Designing a minibinder against a Clostridium butyricum GH-E family nuclease

The target was a GH-E family nuclease from Clostridium butyricum, possibly a single domain of the full protein. Its site centred on an acidic stretch that runs out of a helix into a loop, with other loops, a second helix and a strand nearby.

Target sequence: MGKAGNKQLVNGPYIKNGKPNGRPAASGKKKLQFEKDVYNDNVDLDGILRDPNTGEVIEWKPGQPRREVVDFGHKSGYSYKEMFNKYKNGDITLNELKDFQTNPDNYRLETPSANRSHKFE

The binder, 89 residues long, started as: SKEEEFKRKVKEIIKNLREIKENPKALLKYYHQIKKYLIELKELNPKKEKIVREIHKILRDYRTGKKKLGNLSKKEVEYLIKLSEKLLQ

The predicted pose of the binder on its target:
């Protein structure tokens, strides 16, 4: 009985008809700071950004366009799909979903080829 | 002096590593500061570069999620402390 009051969300922020509808993202000044924080956590001691899996140099700086250059990938075990499902089920709050998605600690930088998520499909 | 500045930064890294030894999640709190010091240490004493890079590589793997932070053992942090102590020699 302890969870009988936690029905799944159907509509609300980031959810429409029970399905994902957008996702939280940093914007404006917070977006640039978010990019700087992730970048600074991921560059090596020489200031060179490399794909953590392949070692390939990534030619990207915060504020530059990311398309075809770099992906902000979630670290293993930190997928948006999993956190969205928890939000939908009432296991986490809206603020917790937002905090997860905008927390630089949850990301690493990868080349688009290494990520292979096919986000345009 | 440069030598005194070098030693001070190494000692601060060791202090932070002792906290991380007791609570691996403290790596999230101290990683940026430790990395900044490692960059400065490499500049101040290039002869110690191999040790500095090894410390960073171990910490970076946990910071970036290549290794799970929960798997960072006290023994591995003790190794990092010993590497850092070699910088003082």
């Amino acid at each position: 009985m302890g969870k009988a009051g936690n029905k799944q969300l159907v509509n609300g922020p980031y959810i429409k008809n029970g399905k994902p509808n957008g996702r939280p993202a940093a914007s404006g000044k917070k977006k640039l700071q978010f990019e700087k924080d992730v970048y600074n956590d991921n560059v090596d001691l020489d200031g060179i950004l490399r794909d953590p899996n392949t070692g390939e140099v990534i030619e990207w700086k915060p504020g530059q366009p990311r398309r075809e250059v770099v992906d902000f990938g979630h670290k293993s075990g930190y997928s948006y799909k999993e956190m969205f499902n928890k939000y939908k089920n009432g296991d986490i709050t809206l603020n917790e979903l937002k905090d997860f998605q905008t927390n630089p600690d949850n990301y690493r930088l990868e080349t688009p080829s290494a990520n292979r998520s096919h986000k345009f499909e | 002096s440069k030598e005194e500045e070098f030693k001070r930064k190494v000692k601060e890294i060791i202090k932070n590593l002792r906290e991380i030894k007791e609570n691996p999640k403290a790596l999230l709190k101290y990683y940026h500061q430790i990395k900044k010091y490692l960059i400065e240490l490499k500049e101040l004493n290039p002869k110690k570069e191999k040790i500095v890079r090894e410390i960073h590589k171990i910490l970076r793997d946990y910071r970036t999620g290549k290794k799970k932070l929960g798997n960072l053992s006290k023994k591995e942090v003790e190794y990092l402390i010993k590497l850092s102590e070699k910088l003082l020699q």

On the target, the site comprised helical N40, D41, N42 and D105, loop residues V43, D44, L45, D46, P52, N53 and K75, and strand residue R108. The binder faced it with its second and third helices. All structures and outcomes here were computed from models of the interface, and none was measured. A script chose the mutations, and each candidate was compared with the baseline, meaning the best design up to that point.

The first candidate changed K to V at position 42, in the binder's second helix, where the lysine formed a salt bridge with target D46. Predicted affinity fell. The model could not place this candidate reliably, so its contacts were unknown. Valine is short and uncharged, and losing the charge pair was a likely cause.

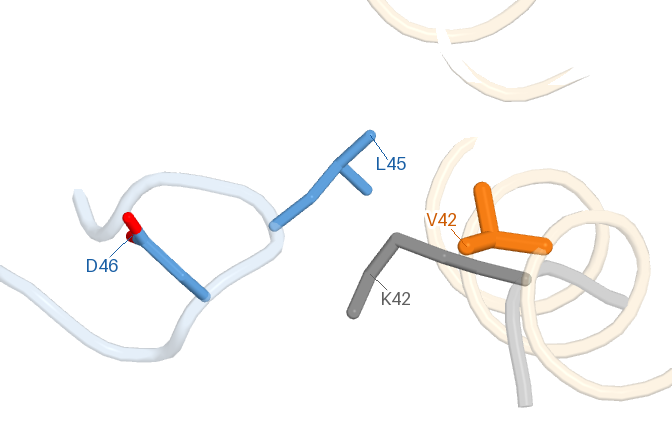
K to V at binder position 42 near target L45 and D46, with the old side chain gray, the new one orange and target residues blue. Throughout, dashed lines are the polar contacts of just the one model drawn; only those that persist from model to model count as bonds in the text.

In the third helix, H to Q at position 56 replaced a ring that rested against target D44 and L45. The prediction was a probable impairment, with no dependable binding arrangement. Glutamine is polar and flexible, and may have been a poor substitute for a flat ring against this loop.

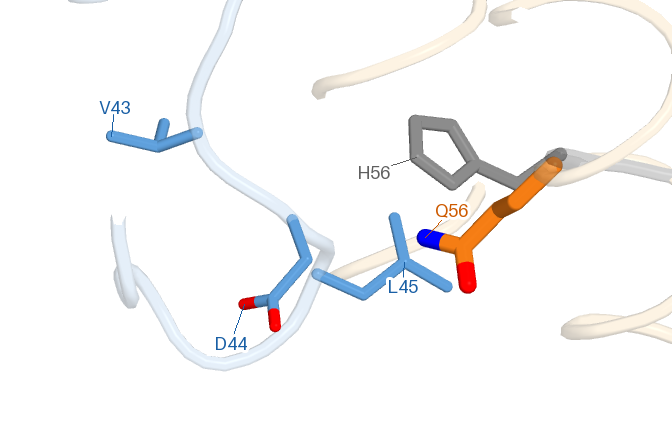
H to Q at position 56, laid onto the earlier design's pose, with target V43, D44 and L45.

K to Y at position 42 again replaced the partner of target D46. It weakened predicted binding and left the binder's placement uncertain. Tyrosine has more reach than valine and can donate a hydrogen bond, but that apparently did not make up for the positive charge.

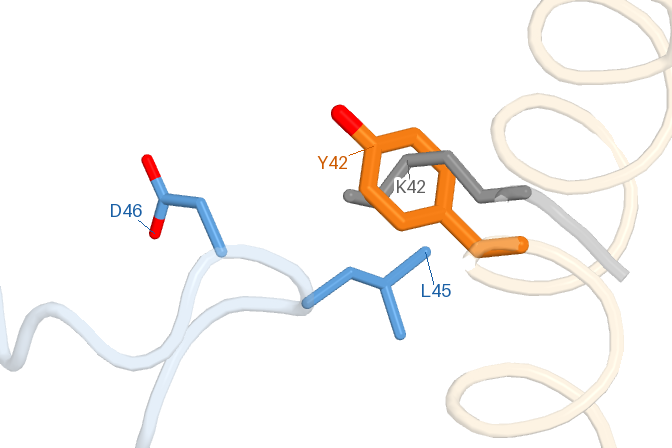
K to Y at position 42, beside target L45 and D46.

Y to Q at position 31 altered a second-helix residue that only grazed target D41. With this mutation the complex was expected to be less stable, and no trustworthy model of it emerged. So light a contact does not explain the loss.

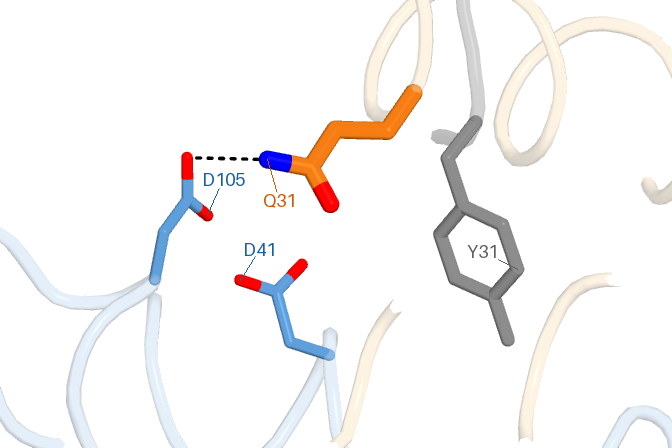
Y to Q at position 31, with target D41 and D105.

The next candidate carried K to R at position 35, in the second helix. The lysine hydrogen-bonded to the backbone of target N40 and V43 and lay against V43. Predicted affinity held about steady, and the baseline was kept. The arginine bonded to the backbone of target D44 instead, while binder T64 gained contact with target N42. The new interactions seemed roughly to offset the old.

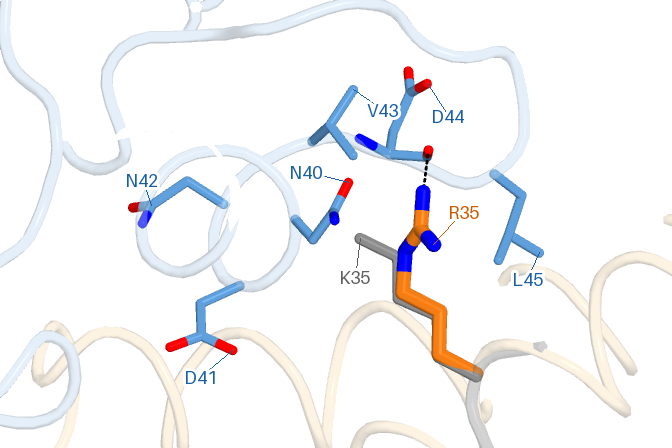
K to R at position 35, along target N40 through L45.

K to Y at position 35 put an aromatic ring in place of the same backbone-binding lysine. The computed verdict was a probable impairment, with the binder's position unresolved. A lysine's ammonium group can donate hydrogen bonds to several carbonyl oxygens at once, which a tyrosine hydroxyl was unlikely to reproduce.

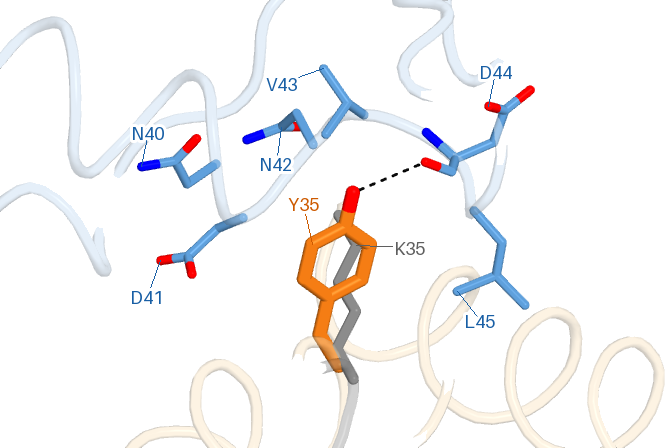
K to Y at position 35, along target N40 through L45.

H to F at position 56 exchanged the ring lying against target D44 and L45 for another. It improved predicted binding and was carried into the baseline. The phenylalanine met the same residues, so the gain probably came from a better fit, with a larger, less polar ring covering the leucine.

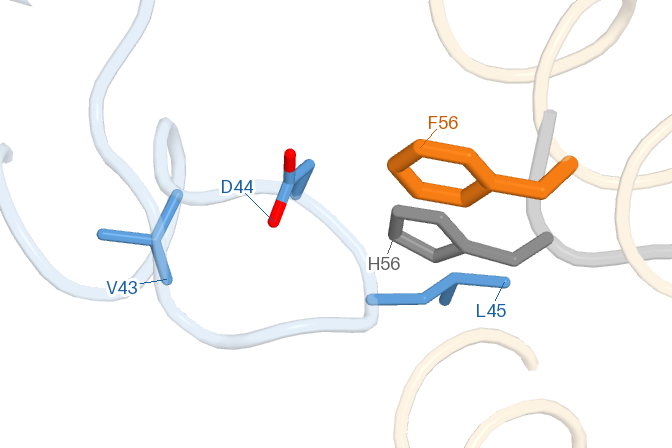
H to F at position 56, against target V43, D44 and L45.

On the F56 baseline, Y to N at position 31 replaced the tyrosine at the fringe of target D41. The complex was predicted to be far less stable, and its geometry was uncertain. Again the contacts gave no explanation. Since both amides fared poorly, the ring may have supported the binder's own fold.

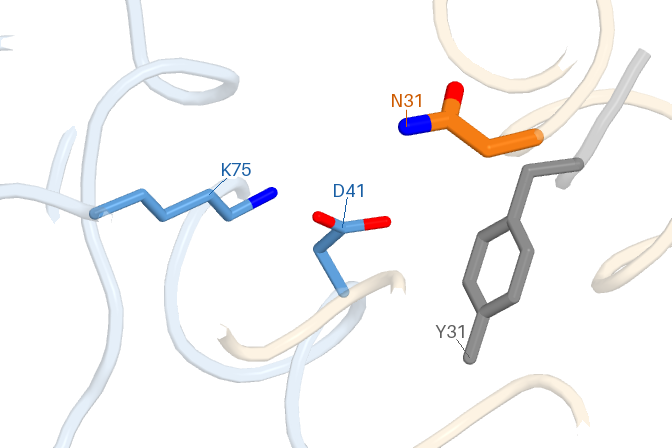
Y to N at position 31, with target D41 and K75.

F to L at position 56 swapped the ring on target D44 and L45 for a branched aliphatic group. Predicted affinity fell sharply, and no convincing complex was found. Leucine is hydrophobic too, so that property alone seemed insufficient. Together with the histidine and glutamine results, this suggested a need for a flat aromatic face.

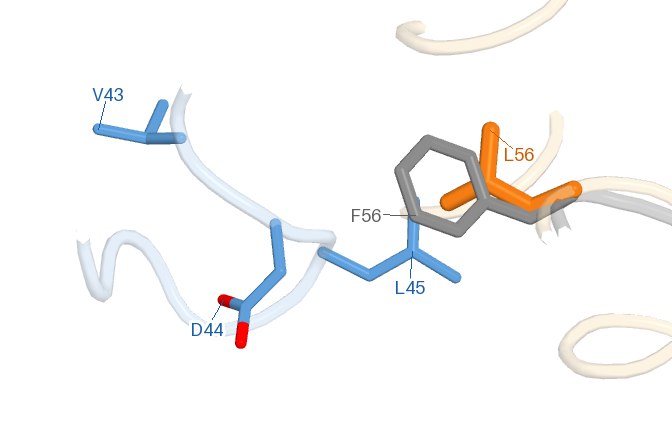
F to L at position 56, laid onto the earlier design's pose, with target V43, D44 and L45.

Another candidate made K to I at position 42. In this baseline the lysine lay along target L45 as well as pairing with D46. The modelled result was a probable impairment, without a reliable placement. Isoleucine could in principle have met the leucine, but it offered the aspartate nothing.

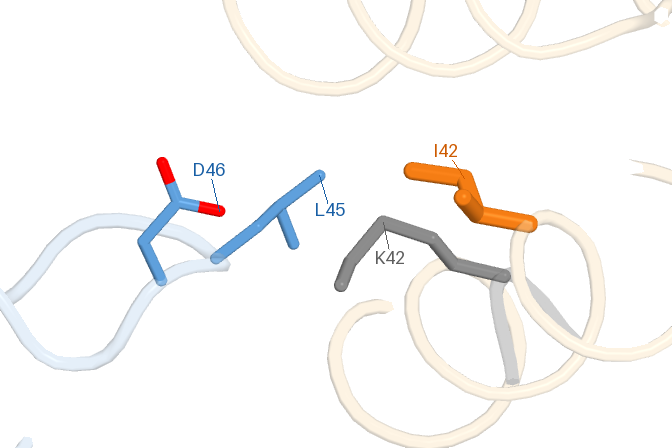
K to I at position 42, beside target L45 and D46.

K to R at position 35 was then tried with F56 present, where the lysine hydrogen-bonded to the backbone of target N40, D41 and V43. This time it weakened predicted binding, and the model did not settle on an arrangement. The lysine may now have been too closely fitted for a bulkier guanidinium group to stand in. A swap tolerated in one background need not be tolerated in another.

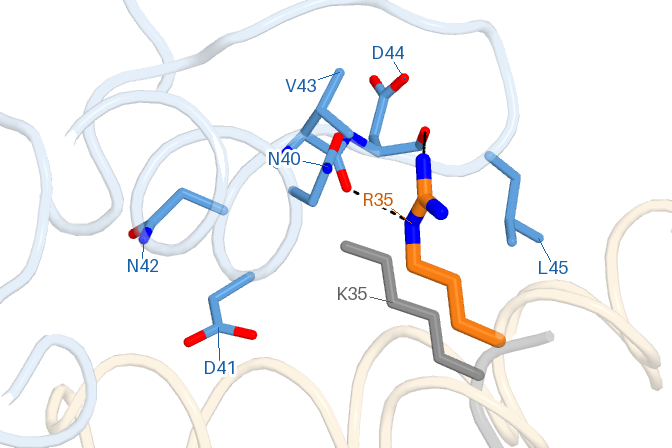
K to R at position 35 in the F56 design, along target N40 through L45.

K to V at position 35 shortened the side chain that reached those backbone groups. The complex was expected to be less stable and could not be modelled with confidence. Valine has no side-chain donor, so it presumably left the target's carbonyls without a partner.

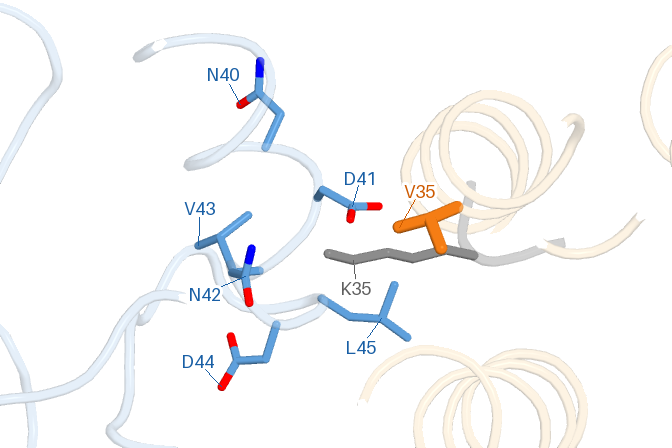
K to V at position 35, along target N40 through L45.

K to F at position 35 gave the same backbone-binding position a large nonpolar ring. Predicted affinity dropped, and the binding mode was unclear. As with tyrosine, bulk apparently could not replace the lysine's hydrogen bonds.

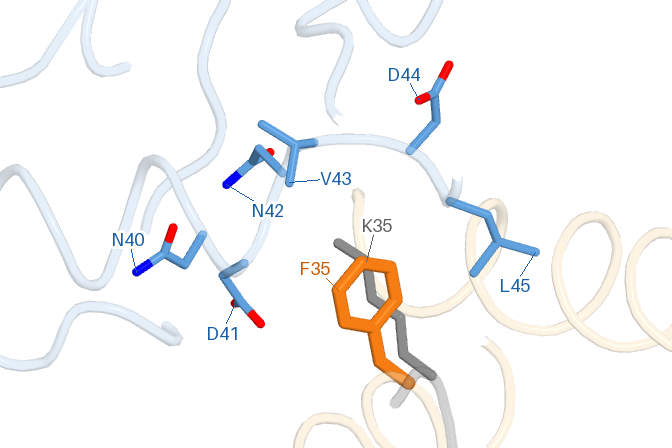
K to F at position 35, along target N40 through L45.

K to F at position 42 replaced the lysine spanning target L45 and D46. The prediction was a severe impairment, with no credible placement. Every uncharged residue tried here, aliphatic or aromatic, had fared worse than lysine, which pointed to the salt bridge as the common loss.

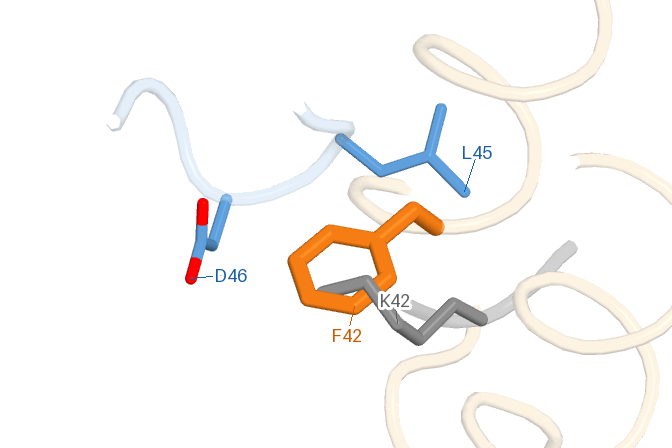
K to F at position 42, beside target L45 and D46.

R to F at position 63 changed a well-connected third-helix residue. The arginine formed salt bridges with target D41 and D105, lay against D105 and hydrogen-bonded to its backbone. Its own backbone bonded to target K75, whose like charge sat close by. The mutation weakened predicted binding and left the complex ill-defined. Losing the acidic partners probably outweighed any relief from repulsion.

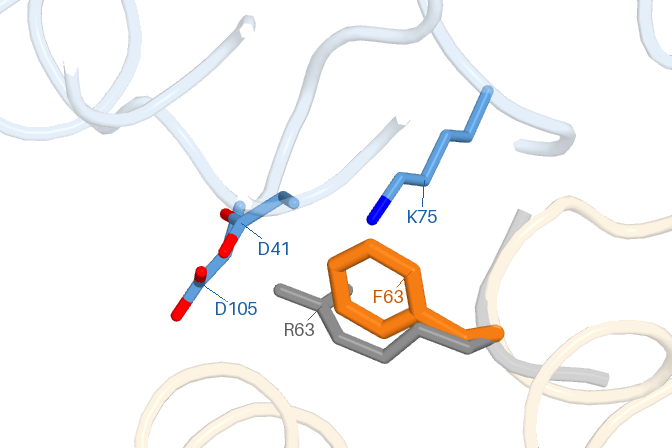
R to F at position 63, among target D41, K75 and D105.

T to M at position 64, at the end of the third helix, replaced a threonine that only brushed target K75 and R108. The complex was predicted to be far more stable, and M64 joined the baseline. The methionine nestled against target D41, N42 and K75, and its backbone hydrogen-bonded to R108. Elsewhere, binder L38 reached target L45, and binder R60 bonded to the backbone of target N42 and R50. The long, flexible side chain likely filled space that threonine could not, seating the binder more closely.

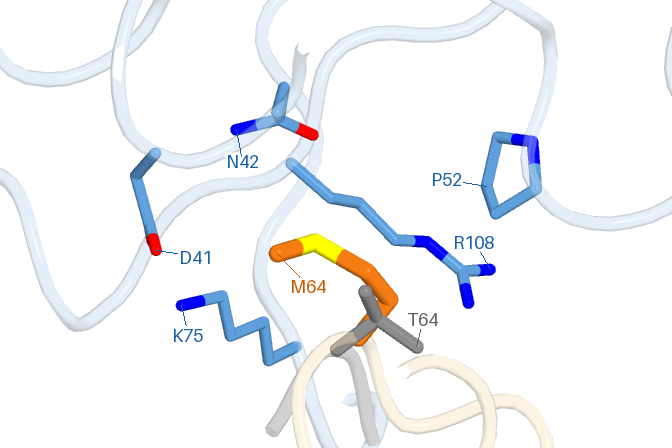
T to M at position 64, among target D41, N42, P52, K75 and R108.

In the loop just beyond, K to I at position 66 replaced a lysine in glancing contact with target P52, N53 and R108. Predicted affinity rose, and I66 was carried forward. The isoleucine sat against P52, and the backbone of binder G65 gained a hydrogen bond to R108. A nonpolar side chain suits a proline ring, and removing a positive charge near the target's arginine may also have helped.

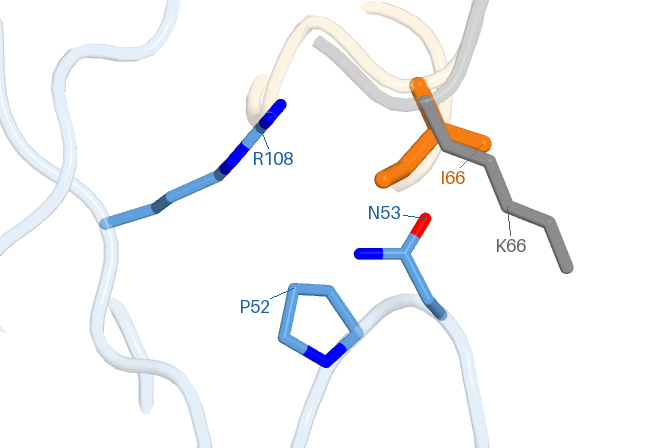
K to I at position 66, near target P52, N53 and R108.

R to W at position 53, in the binder's third helix, removed an arginine that formed a salt bridge with target D46. The prediction was a probable wash, so the baseline kept its arginine. The tryptophan spread across target D44, L45 and D46. That broader contact plausibly compensated for the charge pair, perhaps helped by binder K42 remaining available to the aspartate.

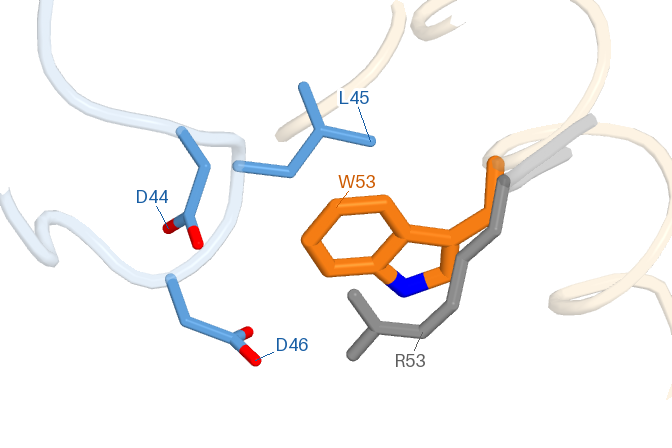
R to W at position 53, against target D44, L45 and D46.

R to D at position 63 reversed the charge of the residue that bridged target D41 and D105 close to K75. It greatly weakened predicted binding. The aspartate did form a salt bridge with K75, but the arginine's bridges were gone, binder L38 lost target L45, and binder M64 lost target D41 and K75. A negative charge between the target's aspartates probably pushed the surfaces apart.

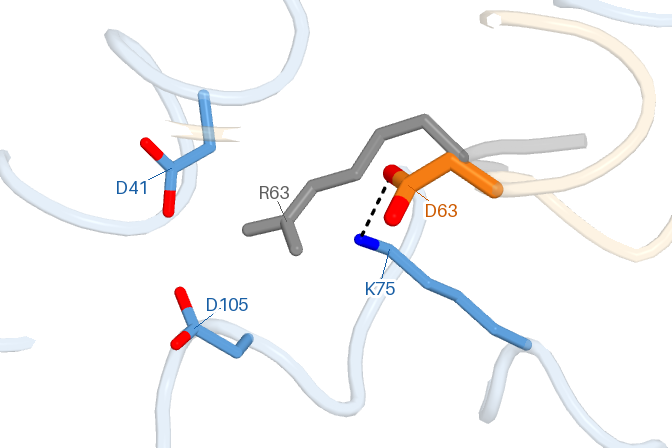
R to D at position 63, among target D41, K75 and D105.

The best design overall combined H to F at position 56, T to M at position 64 and K to I at position 66. It was predicted to bind far better than the starting design, with a confidently modelled interface.

Final sequence: SKEEEFKRKVKEIIKNLREIKENPKALLKYYHQIKKYLIELKELNPKKEKIVREIFKILRDYRMGIKKLGNLSKKEVEYLIKLSEKLLQ

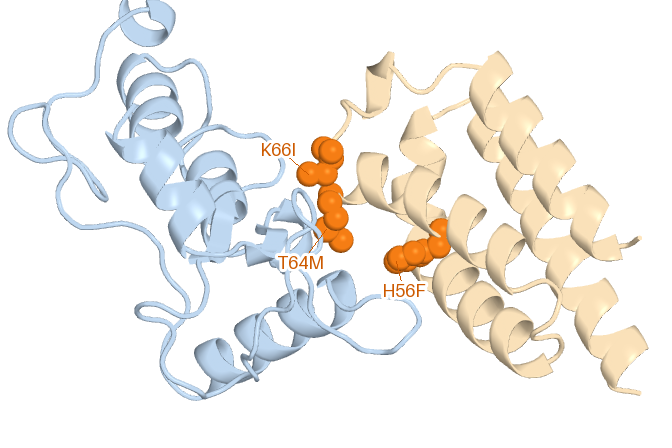
The whole final complex, with the target pale blue, the binder pale orange and side chains that differ from the start shown as orange spheres.

The predictions favored a binder that met this target's acidic groups and exposed backbone with well-placed positive side chains. That meant lysine at binder position 35 for the backbone of target N40, D41 and V43, lysine at 42 for target D46, and arginine at 63 for target D41 and D105. Position 53 was more forgiving, accepting either arginine or tryptophan. Binder H32 also hydrogen-bonded to target D41 in the final model, though it was never varied.

Around those polar anchors, the predictions favored close nonpolar contact. An aromatic ring at 56, best as phenylalanine, covered target D44 and L45, with binder L38 and I39 also meeting the leucine. Methionine at 64 lay among target D41, N42, P52, K75 and R108, and isoleucine at 66 rested on P52, while the binder's backbone at 64 and 65 bonded to R108. The predicted gains came from a more hydrophobic ring and from filling out lightly engaged positions. The predictions disfavored uncharged residues at 35, 42 or 63, a negative charge at 63, nonaromatic residues at 56, and amides in place of binder Y31. Even arginine at 35 was at best neutral.